# Side-chain swaps in a nanobody against a bacterial ASCH domain

The target is an ASCH domain-containing protein from bacteria, and the sequence here may be just one domain of it. The binding site spans helices, a short stretch of strand and several loops, mixing hydrophobic side chains with charges of both signs.

Target sequence: MKALSIRQPWAWLILRPDLAGSGRAAAIAAGMLKDIENRSWPTKVRGRVLIHASTSMTRAEYEAAQDPLWSVGGPTIELPPFDQLQRGGIVGVATIDECVHPVDRASRWHMDGAFGFHLVDAKPLPFVACKGALNFFDVPPDVAAQLRQMHELGAI

Starting nanobody (VHH) sequence: EVKLVESGGGLVQPGGSLRLSCAASGRTISDSPVGWYRQTPGKQRDLVAGIDFFGDTNYGDSVKGRFTISRDNTKNTVYLQMNSLKPEDTAVYYCAALLWIPGIDRQVDYWGQGTQVTVSS

Predicted starting complex, target first:
């Protein structure tokens, strides 16, 4: 099982575990879910990947992601409290369907000068503690076993 | 080194106009989200106007219809045209930009030093 480490609160903005049902569908249509992971490097990885929330988050990063400039041209997004953001584990799953070159930006979430991993079908998962890495990584066998058990029980 | 420098503030009578400028150096801001914020003593900074990569704009309720944000890509500059100024518009006005820093793979907000706008008779 392949995972990608993403810092909070950006992982929360991708997954939006606060949204469900028709409210989530409406939020997706309104562009409220973050659909680009910005990186300085391209990838050929495609398909379903686990989202790992990185261990560290600074107050400065939290404040920057809460900046109203992220809502220009779209609805206002409010982050959960700093202490409620899950970190240091698997928090969801999404599909990478494209790696967008910096010159081909089309999303409000795609930063100038970055490669954009385009994310679709994001789904929050129950938290599973897991060490992360700087790039794509394979989850440890015990974490993989927990995730398979969740899948077989219909929890994911 | 990325720097944002605001100019165009000053003292103006109610009903007057001012045009603020935010000039960037060290990096282009033409394709980045840029905003004007204002702050009165003892209060948090409030977004006054923002412009995104697509040219879409957003305004605070109290300034909508009176203030206009725009950018000039040839000058690496963002403007705030402020018309029909009121005493309640008195504040320090700040420019900010959200930039991607490839070396650390992070979004960073850069702020100017601010320019004072005073609206009084």
């Amino acid at each position: 099982m392949k995972a990608l480490s993403i810092r909070q609160p950006w992982a929360w903005l991708i997954l939006r575990p606060d949204l469900a049902g028709s409210g989530r569908a409406a939020a997706i249509a309104a562009g409220m879910l973050k659909d680009i992971e910005n990186r300085s490097w391209p990838t050929k990885v495609r398909g379903r990947v686990l989202i790992h929330a990185s261990t560290s988050m600074t107050r400065a990063e939290y404040e920057a992601a809460q900046d109203p400039l992220w809502s220009v041209g779209g609805p206002t997004i409010e982050l959960p409290p700093f202490d409620q953001l899950q970190r240091g584990g698997i928090v969801g799953v999404a599909t990478i369907d494209e790696c967008v070159h910096p010159v081909d930006r089309a999303s409000r979430w795609h930063m100038d000068g970055a490669f954009g991993f385009h994310l679709v079908d994001a789904k929050p998962l129950p938290f599973v503690a897991c060490k992360g890495a700087l790039n794509f990584f394979d989850v440890p066998p015990d974490v993989a076993a927990q995730l398979r058990q969740m899948h077989e029980l219909g929890a994911i | 080194e990325v720097k944002l420098v605001e100019s165009g503030g000053g003292l103006v009578q109610p009903g007057g106009s001012l045009r603020l400028s935010c000039a960037a150096s060290g990096r282009t801001i033409s394709d980045s989200p840029v905003g004007w914020y204002r702050q009165t003593p003892g209060k948090q900074r409030d977004l006054v106007a923002g412009i995104d990569f697509f040219g879409d704009t957003n305004y605070g309720d109290s300034v909508k219809g009176r203030f206009t944000i725009s950018r000039d890509n040839t000058k690496n500059t963002v403007y705030l045209q402020m018309n029909s100024l009121k005493p309640e518009d008195t504040a320090v006005y700040y420019c900010a930009a959200l930039l991607w820093i490839p070396g650390i793979d992070r979004q960073v907000d850069y702020w100017g030093q601010g320019t004072q706008v005073t609206v009084s008779s």

All the structures and binding effects below are computed, and none has been measured. Residues are numbered sequentially along each chain, not by an antibody scheme.

The nanobody meets the site with its three variable loops, CDR1 to CDR3, and part of its framework. Each step makes one swap in the incumbent, the best design so far, and compares the two.

## Step 1: V34L

Binder V34, in CDR1, only grazes target L69, and leucine adds one carbon. Engineered into the starting design, V34L is predicted to loosen binding sharply.

The variant cannot be placed on the target with confidence, so there are no contacts to explain the drop. V34 stays.

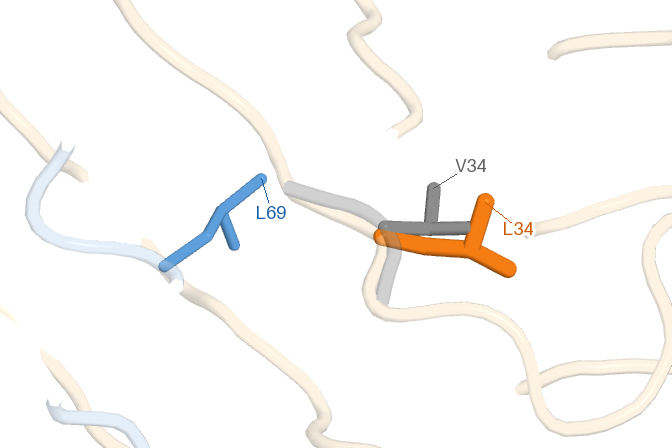
V34L near target L69, with the variant laid onto the earlier design's pose, the old side chain in gray, the new one in orange and the target in blue. In every panel, a dashed line is a polar contact in that particular model; the text goes by what most predictions agree on, which may be fewer bonds.

## Step 2: W100F

In CDR3, binder W100 rests against target N38, R39, M111 and A114. Phenylalanine trades its two rings for one. The computed verdict is that the swap strongly stabilizes binding.

F100 keeps those partners and adds target S40. Nearby, binder D105 gains a hydrogen bond to target W41, binder Q107 gains one to target N38, and binder D109 meets target A64. The smaller ring probably lets the whole loop settle more snugly. W100F is carried forward.

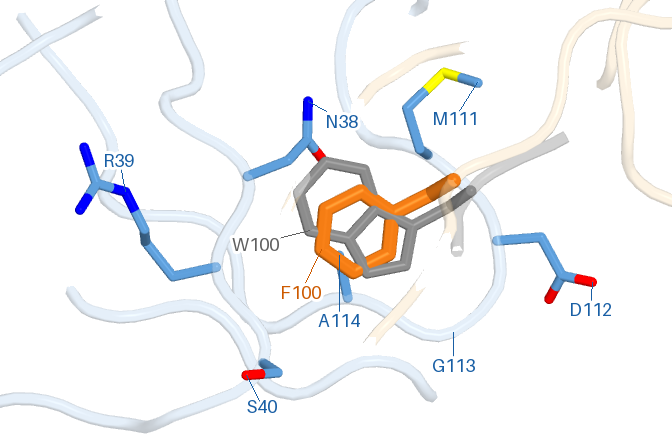
W100F among target N38, R39, S40 and M111 through A114.

## Step 3: Q107I

Binder Q107, also in CDR3, lies against target W10, W70 and M111 and hydrogen-bonds to N38. For the Q107I variant, predicted affinity rises relative to the incumbent.

Isoleucine gives up the hydrogen bond but keeps the nonpolar partners, and binder Y37 now leans on target D67. A patch of tryptophan and methionine likely suits a hydrocarbon better than an amide, which is costly to pull out of water. Q107I joins W100F in the incumbent.

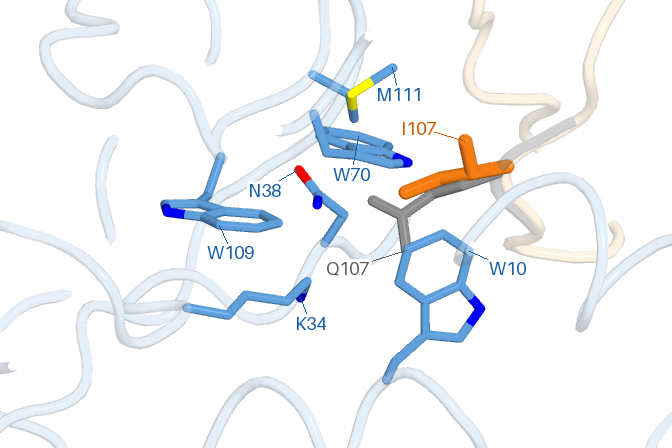
Q107I with target W10, N38, W70 and M111 among its neighbors.

## Step 4: D31N

Binder D31, in CDR1, makes a backbone hydrogen bond with target R105 and sits against D112, another negative residue. Asparagine has a similar shape without the charge. Following D31N, the target is expected to be bound about as well as by the incumbent.

N31 keeps both contacts, which suggests that the neighboring like charges cost little here. D31 stays.

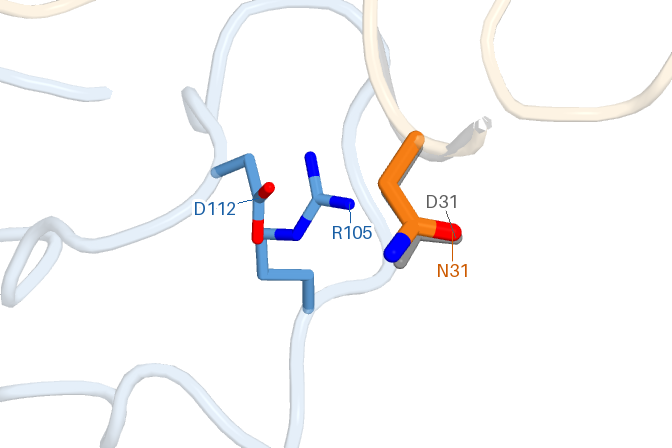
D31N beside target R105 and D112.

## Step 5: G35L

Binder G35, in CDR1, has no side chain and only brushes target L69. Following G35L, the modelled complex is far less stable.

Leucine reaches target D67 and L69, but binder Y37, D52 and I107 lose their packing against target D67, V72 and W70, respectively. The added bulk seems to prop the surfaces apart. G35 stays.

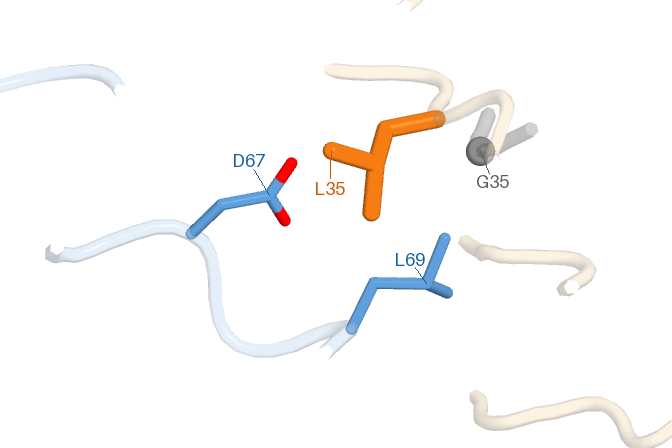
G35L next to target D67 and L69.

## Step 6: R27L

In the incumbent, CDR1 residue R27 hydrogen-bonds to the backbone of target D112. The binder with R27L is predicted to be a much weaker hit.

L27 finds no lasting contact, and binder Y37 loses its packing against target D67. Leucine's side chain cannot donate a hydrogen bond, so the loop probably loses an anchor. R27 stays.

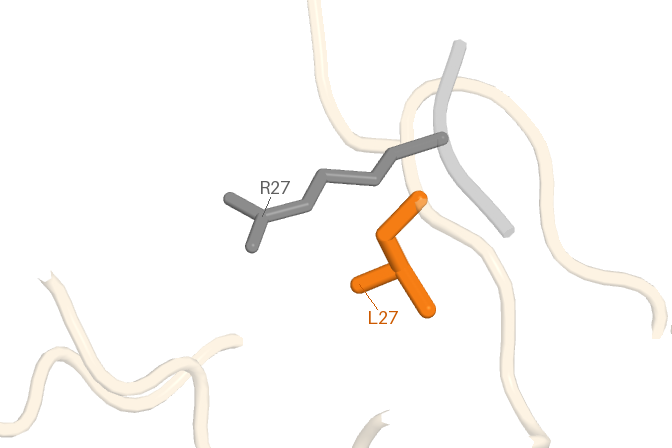
R27L with the old binder laid onto the new pose and no target residue close enough to draw.

## Step 7: R106T

Binder R106, in CDR3, lies against target R7, putting two positive charges together. Introducing a small, neutral threonine roughly preserves predicted binding.

T106 hydrogen-bonds to target W10 and E61 and nestles against E61. These contacts look more favorable, and they do not explain why nothing is gained. The incumbent keeps R106.

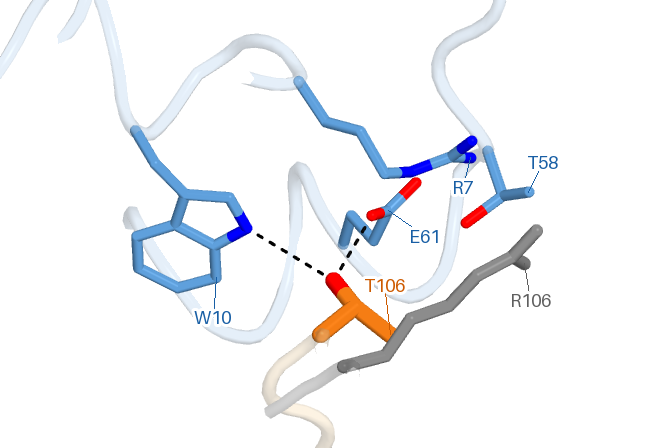
R106T with target R7, W10, T58 and E61.

## Step 8: S32R

Binder S32, in CDR1, makes only glancing contact with target D112. For the S32R variant, with its long, positive side chain, computed affinity falls steeply.

R32 touches target M111 and ends up near the positive R105, while binder D31 loses its contacts with target R105 and D112. Repulsion and crowding may together displace this stretch of loop. S32 stays.

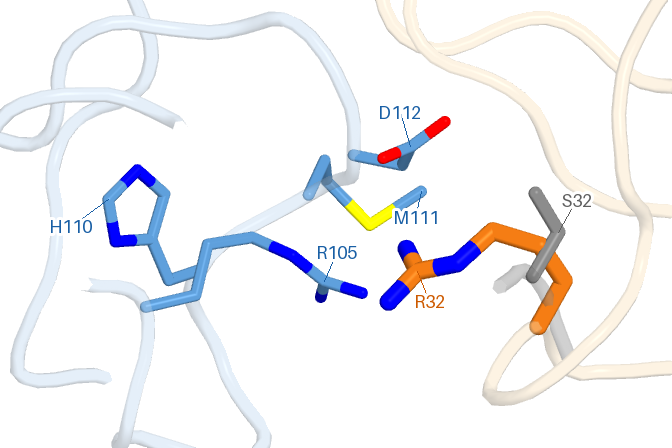
S32R among target R105, H110, M111 and D112.

## Step 9: V34L with W100F and Q107I

The leucine swap returns, now in a design carrying both CDR3 changes. Binder V34 still just grazes target L69. Following V34L, the target is expected to be held about as well as by the incumbent.

L34 also only grazes L69, and binder Y37 loses its packing against target D67. The contrast with step 1 suggests that a swap's effect can depend on the rest of the binder. V34 stays.

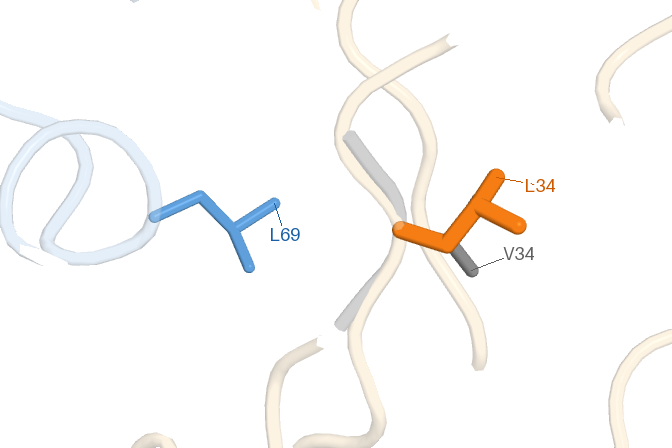
V34L beside target L69.

## Step 10: V34F

The same binder valine, on the fringe of target L69, now becomes an aromatic residue. Following V34F, the modelled complex is about equally stable.

F34 hardly engages L69 either. Binder D52 gains a salt bridge to target R108 and binder F53 meets target A106, while binder D31 loses its hold on target R105 and D112. These shifts may cancel out, and V34 stays.

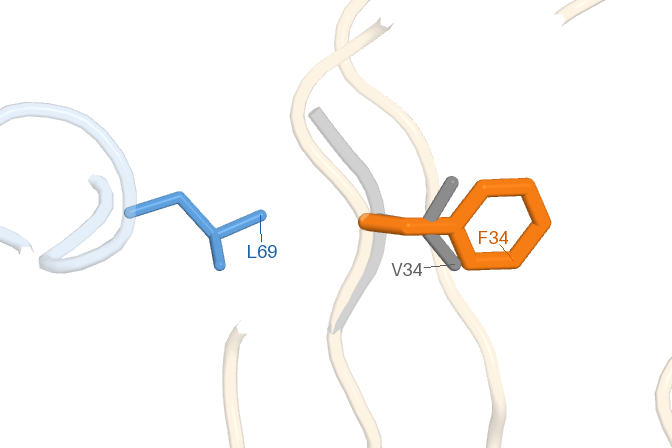
V34F beside target L69.

## Step 11: L98S

Binder L98, in CDR3, rests on target A64, L69 and W70. The binder with a serine here is predicted to be a much weaker hit than the incumbent.

S98 retains only W70. Binder P33 also picks up target W70, and binder D52 forms a salt bridge with target R108, but these apparently do not compensate. Serine is probably too short to cover the nonpolar patch. L98 stays.

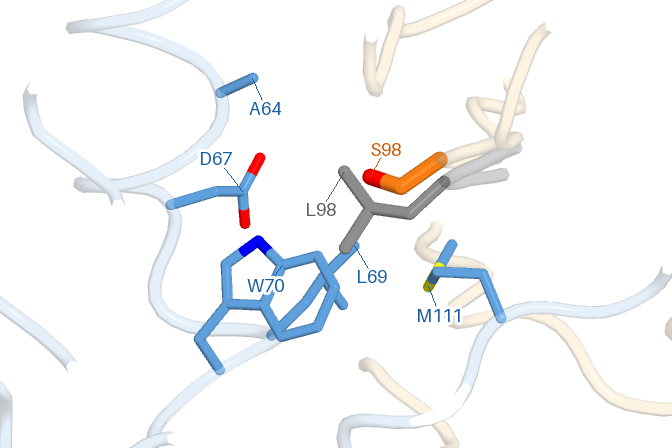
L98S with target A64, D67, L69, W70 and M111.

## Step 12: R27N

Binder R27, hydrogen-bonded to the backbone of target D112, now becomes a neutral, polar asparagine. Built into the incumbent, R27N greatly loosens predicted binding.

N27 makes no steady contact with the target. Asparagine can donate hydrogen bonds yet fares like leucine, so arginine's reach, perhaps helped by its charge, seems to be what matters. R27 stays.

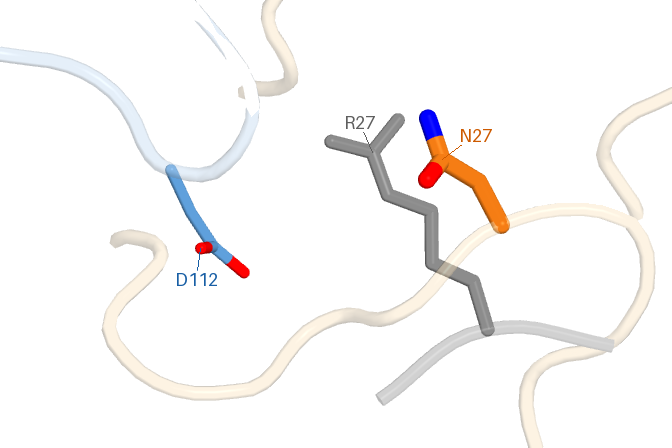
R27N near target D112.

## Step 13: L98K

Lysine replaces binder L98, bringing a positive charge to the position that covers target A64, L69 and W70. The computed verdict is that the swap is roughly neutral for binding.

K98 lies along target D67, L69 and W70, forms a salt bridge with D67 and hydrogen-bonds to the backbone of A64. Its hydrocarbon stem likely stands in for leucine in a way serine cannot, while its charged tip finds partners. The incumbent keeps L98.

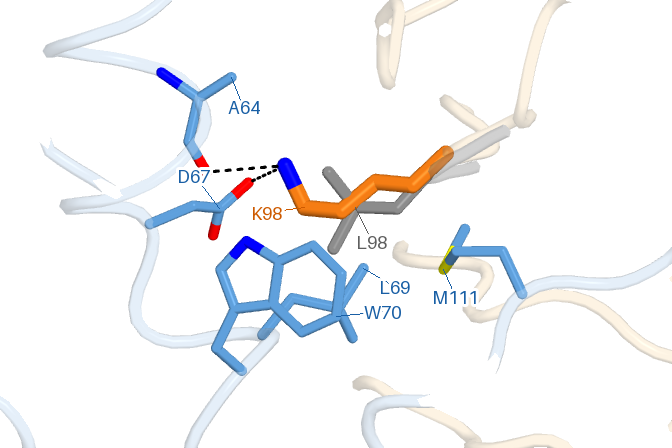
L98K with target A64, D67, L69, W70 and M111.

## Step 14: F100R

In the incumbent, CDR3 residue F100 sits among target N38, R39, S40, M111, G113 and A114. For the F100R variant, predicted affinity falls sharply.

R100 touches only M111, and binder R27 loses its hydrogen bond to the backbone of target D112. A flexible, charged chain appears unable to fill this space as an aromatic ring does. F100 stays.

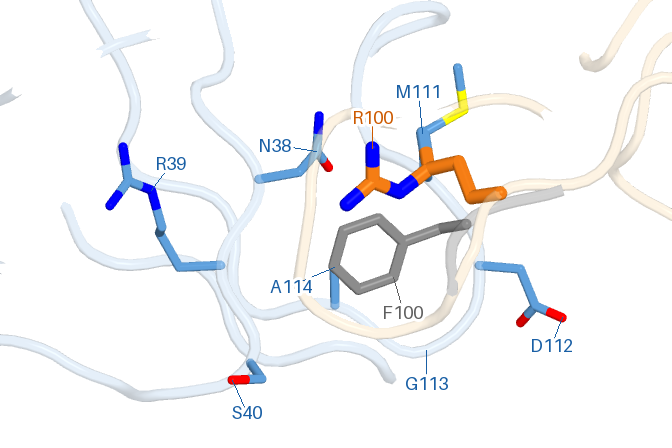
F100R among target N38, R39, S40 and M111 through A114.

## Step 15: G50F

Binder G50, in CDR2, lightly brushes target L69 and V72. With phenylalanine in its place, the modelled complex is much less stable.

F50 presses on both residues, but binder Y37 loses its packing against target D67, and binder N58 loses target V72. As at position 35, a large side chain seems to win its own contacts at its neighbors' expense. G50 stays.

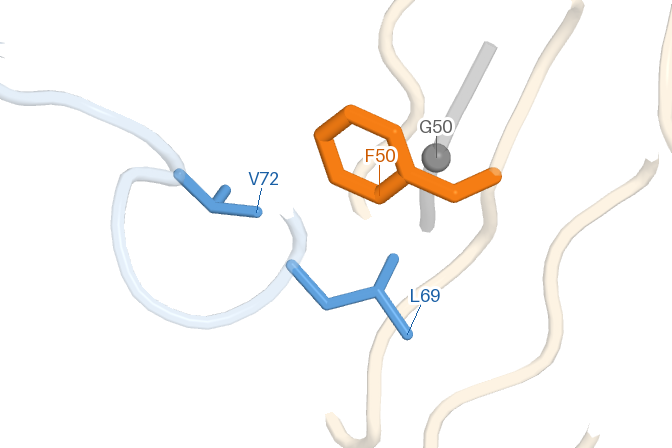
G50F next to target L69 and V72.

## Step 16: D109R

Binder D109, in CDR3, sits close to another aspartate, target D67. Arginine reverses the binder's charge at this spot. The binder with D109R is predicted to be a stronger hit than the incumbent.

R109 forms a salt bridge with target D67 and lies against E63 and A64. Turning repulsion into attraction along this acidic stretch probably explains the gain, together with the added packing. D109R is carried forward.

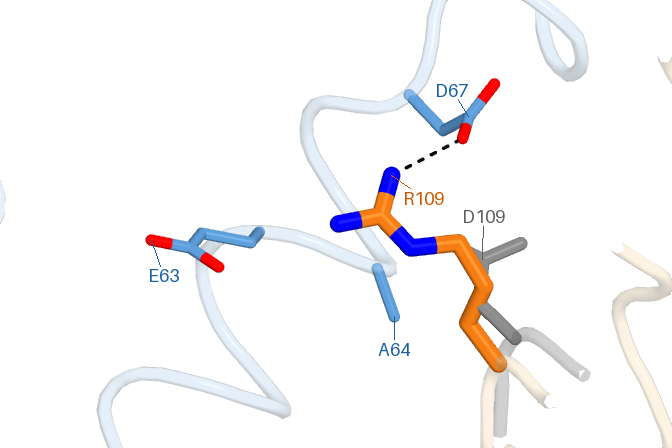
D109R with target E63, A64 and D67.

## Step 17: F54L

Binder F54, in CDR2, lies across target loop residues A106, S107 and R108. Following F54L, the target is expected to be bound about as well as by the incumbent.

Leucine keeps only R108, suggesting that the ring's other contacts add little. F54 stays.

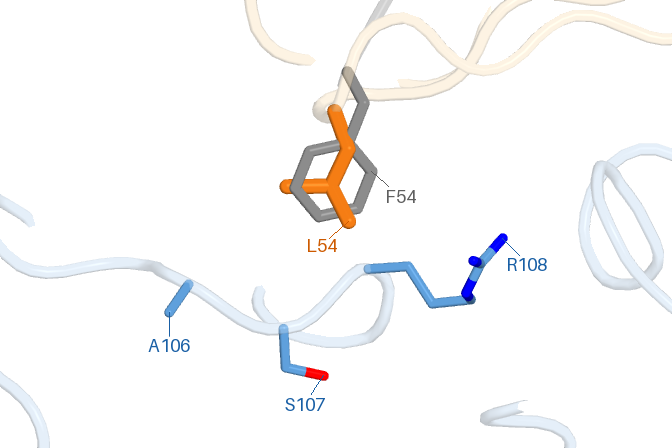
F54L beside target A106, S107 and R108.

## The design with W100F, Q107I and D109R

The best design in the series carries these three swaps, all in CDR3. It is predicted to bind far better than the start, and its interface is modelled with confidence.

Final sequence: EVKLVESGGGLVQPGGSLRLSCAASGRTISDSPVGWYRQTPGKQRDLVAGIDFFGDTNYGDSVKGRFTISRDNTKNTVYLQMNSLKPEDTAVYYCAALLFIPGIDRIVRYWGQGTQVTVSS

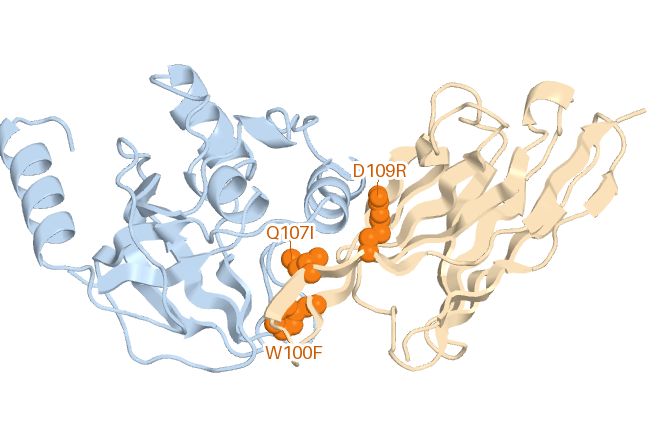
The whole final complex, with the target in pale blue, the binder in pale orange and the side chains changed by W100F, Q107I and D109R as orange spheres.

## What this target wants from a binder

The predictions favor a CDR3 with well-fitted hydrophobic side chains. At binder position 100, phenylalanine suits the space between target N38–S40 and M111–A114 better than tryptophan or arginine. At 107, isoleucine is preferred over glutamine against target W10, W70 and M111. Position 98 needs enough length to cover target L69 and W70, which either leucine or lysine supplies.

They also favor arginine in two places: at 109, facing target D67, and at 27, reaching the backbone of target D112. Binder positions 31, 54 and 106 tolerate the swaps tried, as does 34 once F100 and I107 are present.

The changes to avoid, by these predictions, are bulky side chains at binder G35 and G50, arginine at 32 or 100, and shorter side chains at 27 or 98. On this surface, a new contact is best judged together with the contacts it displaces.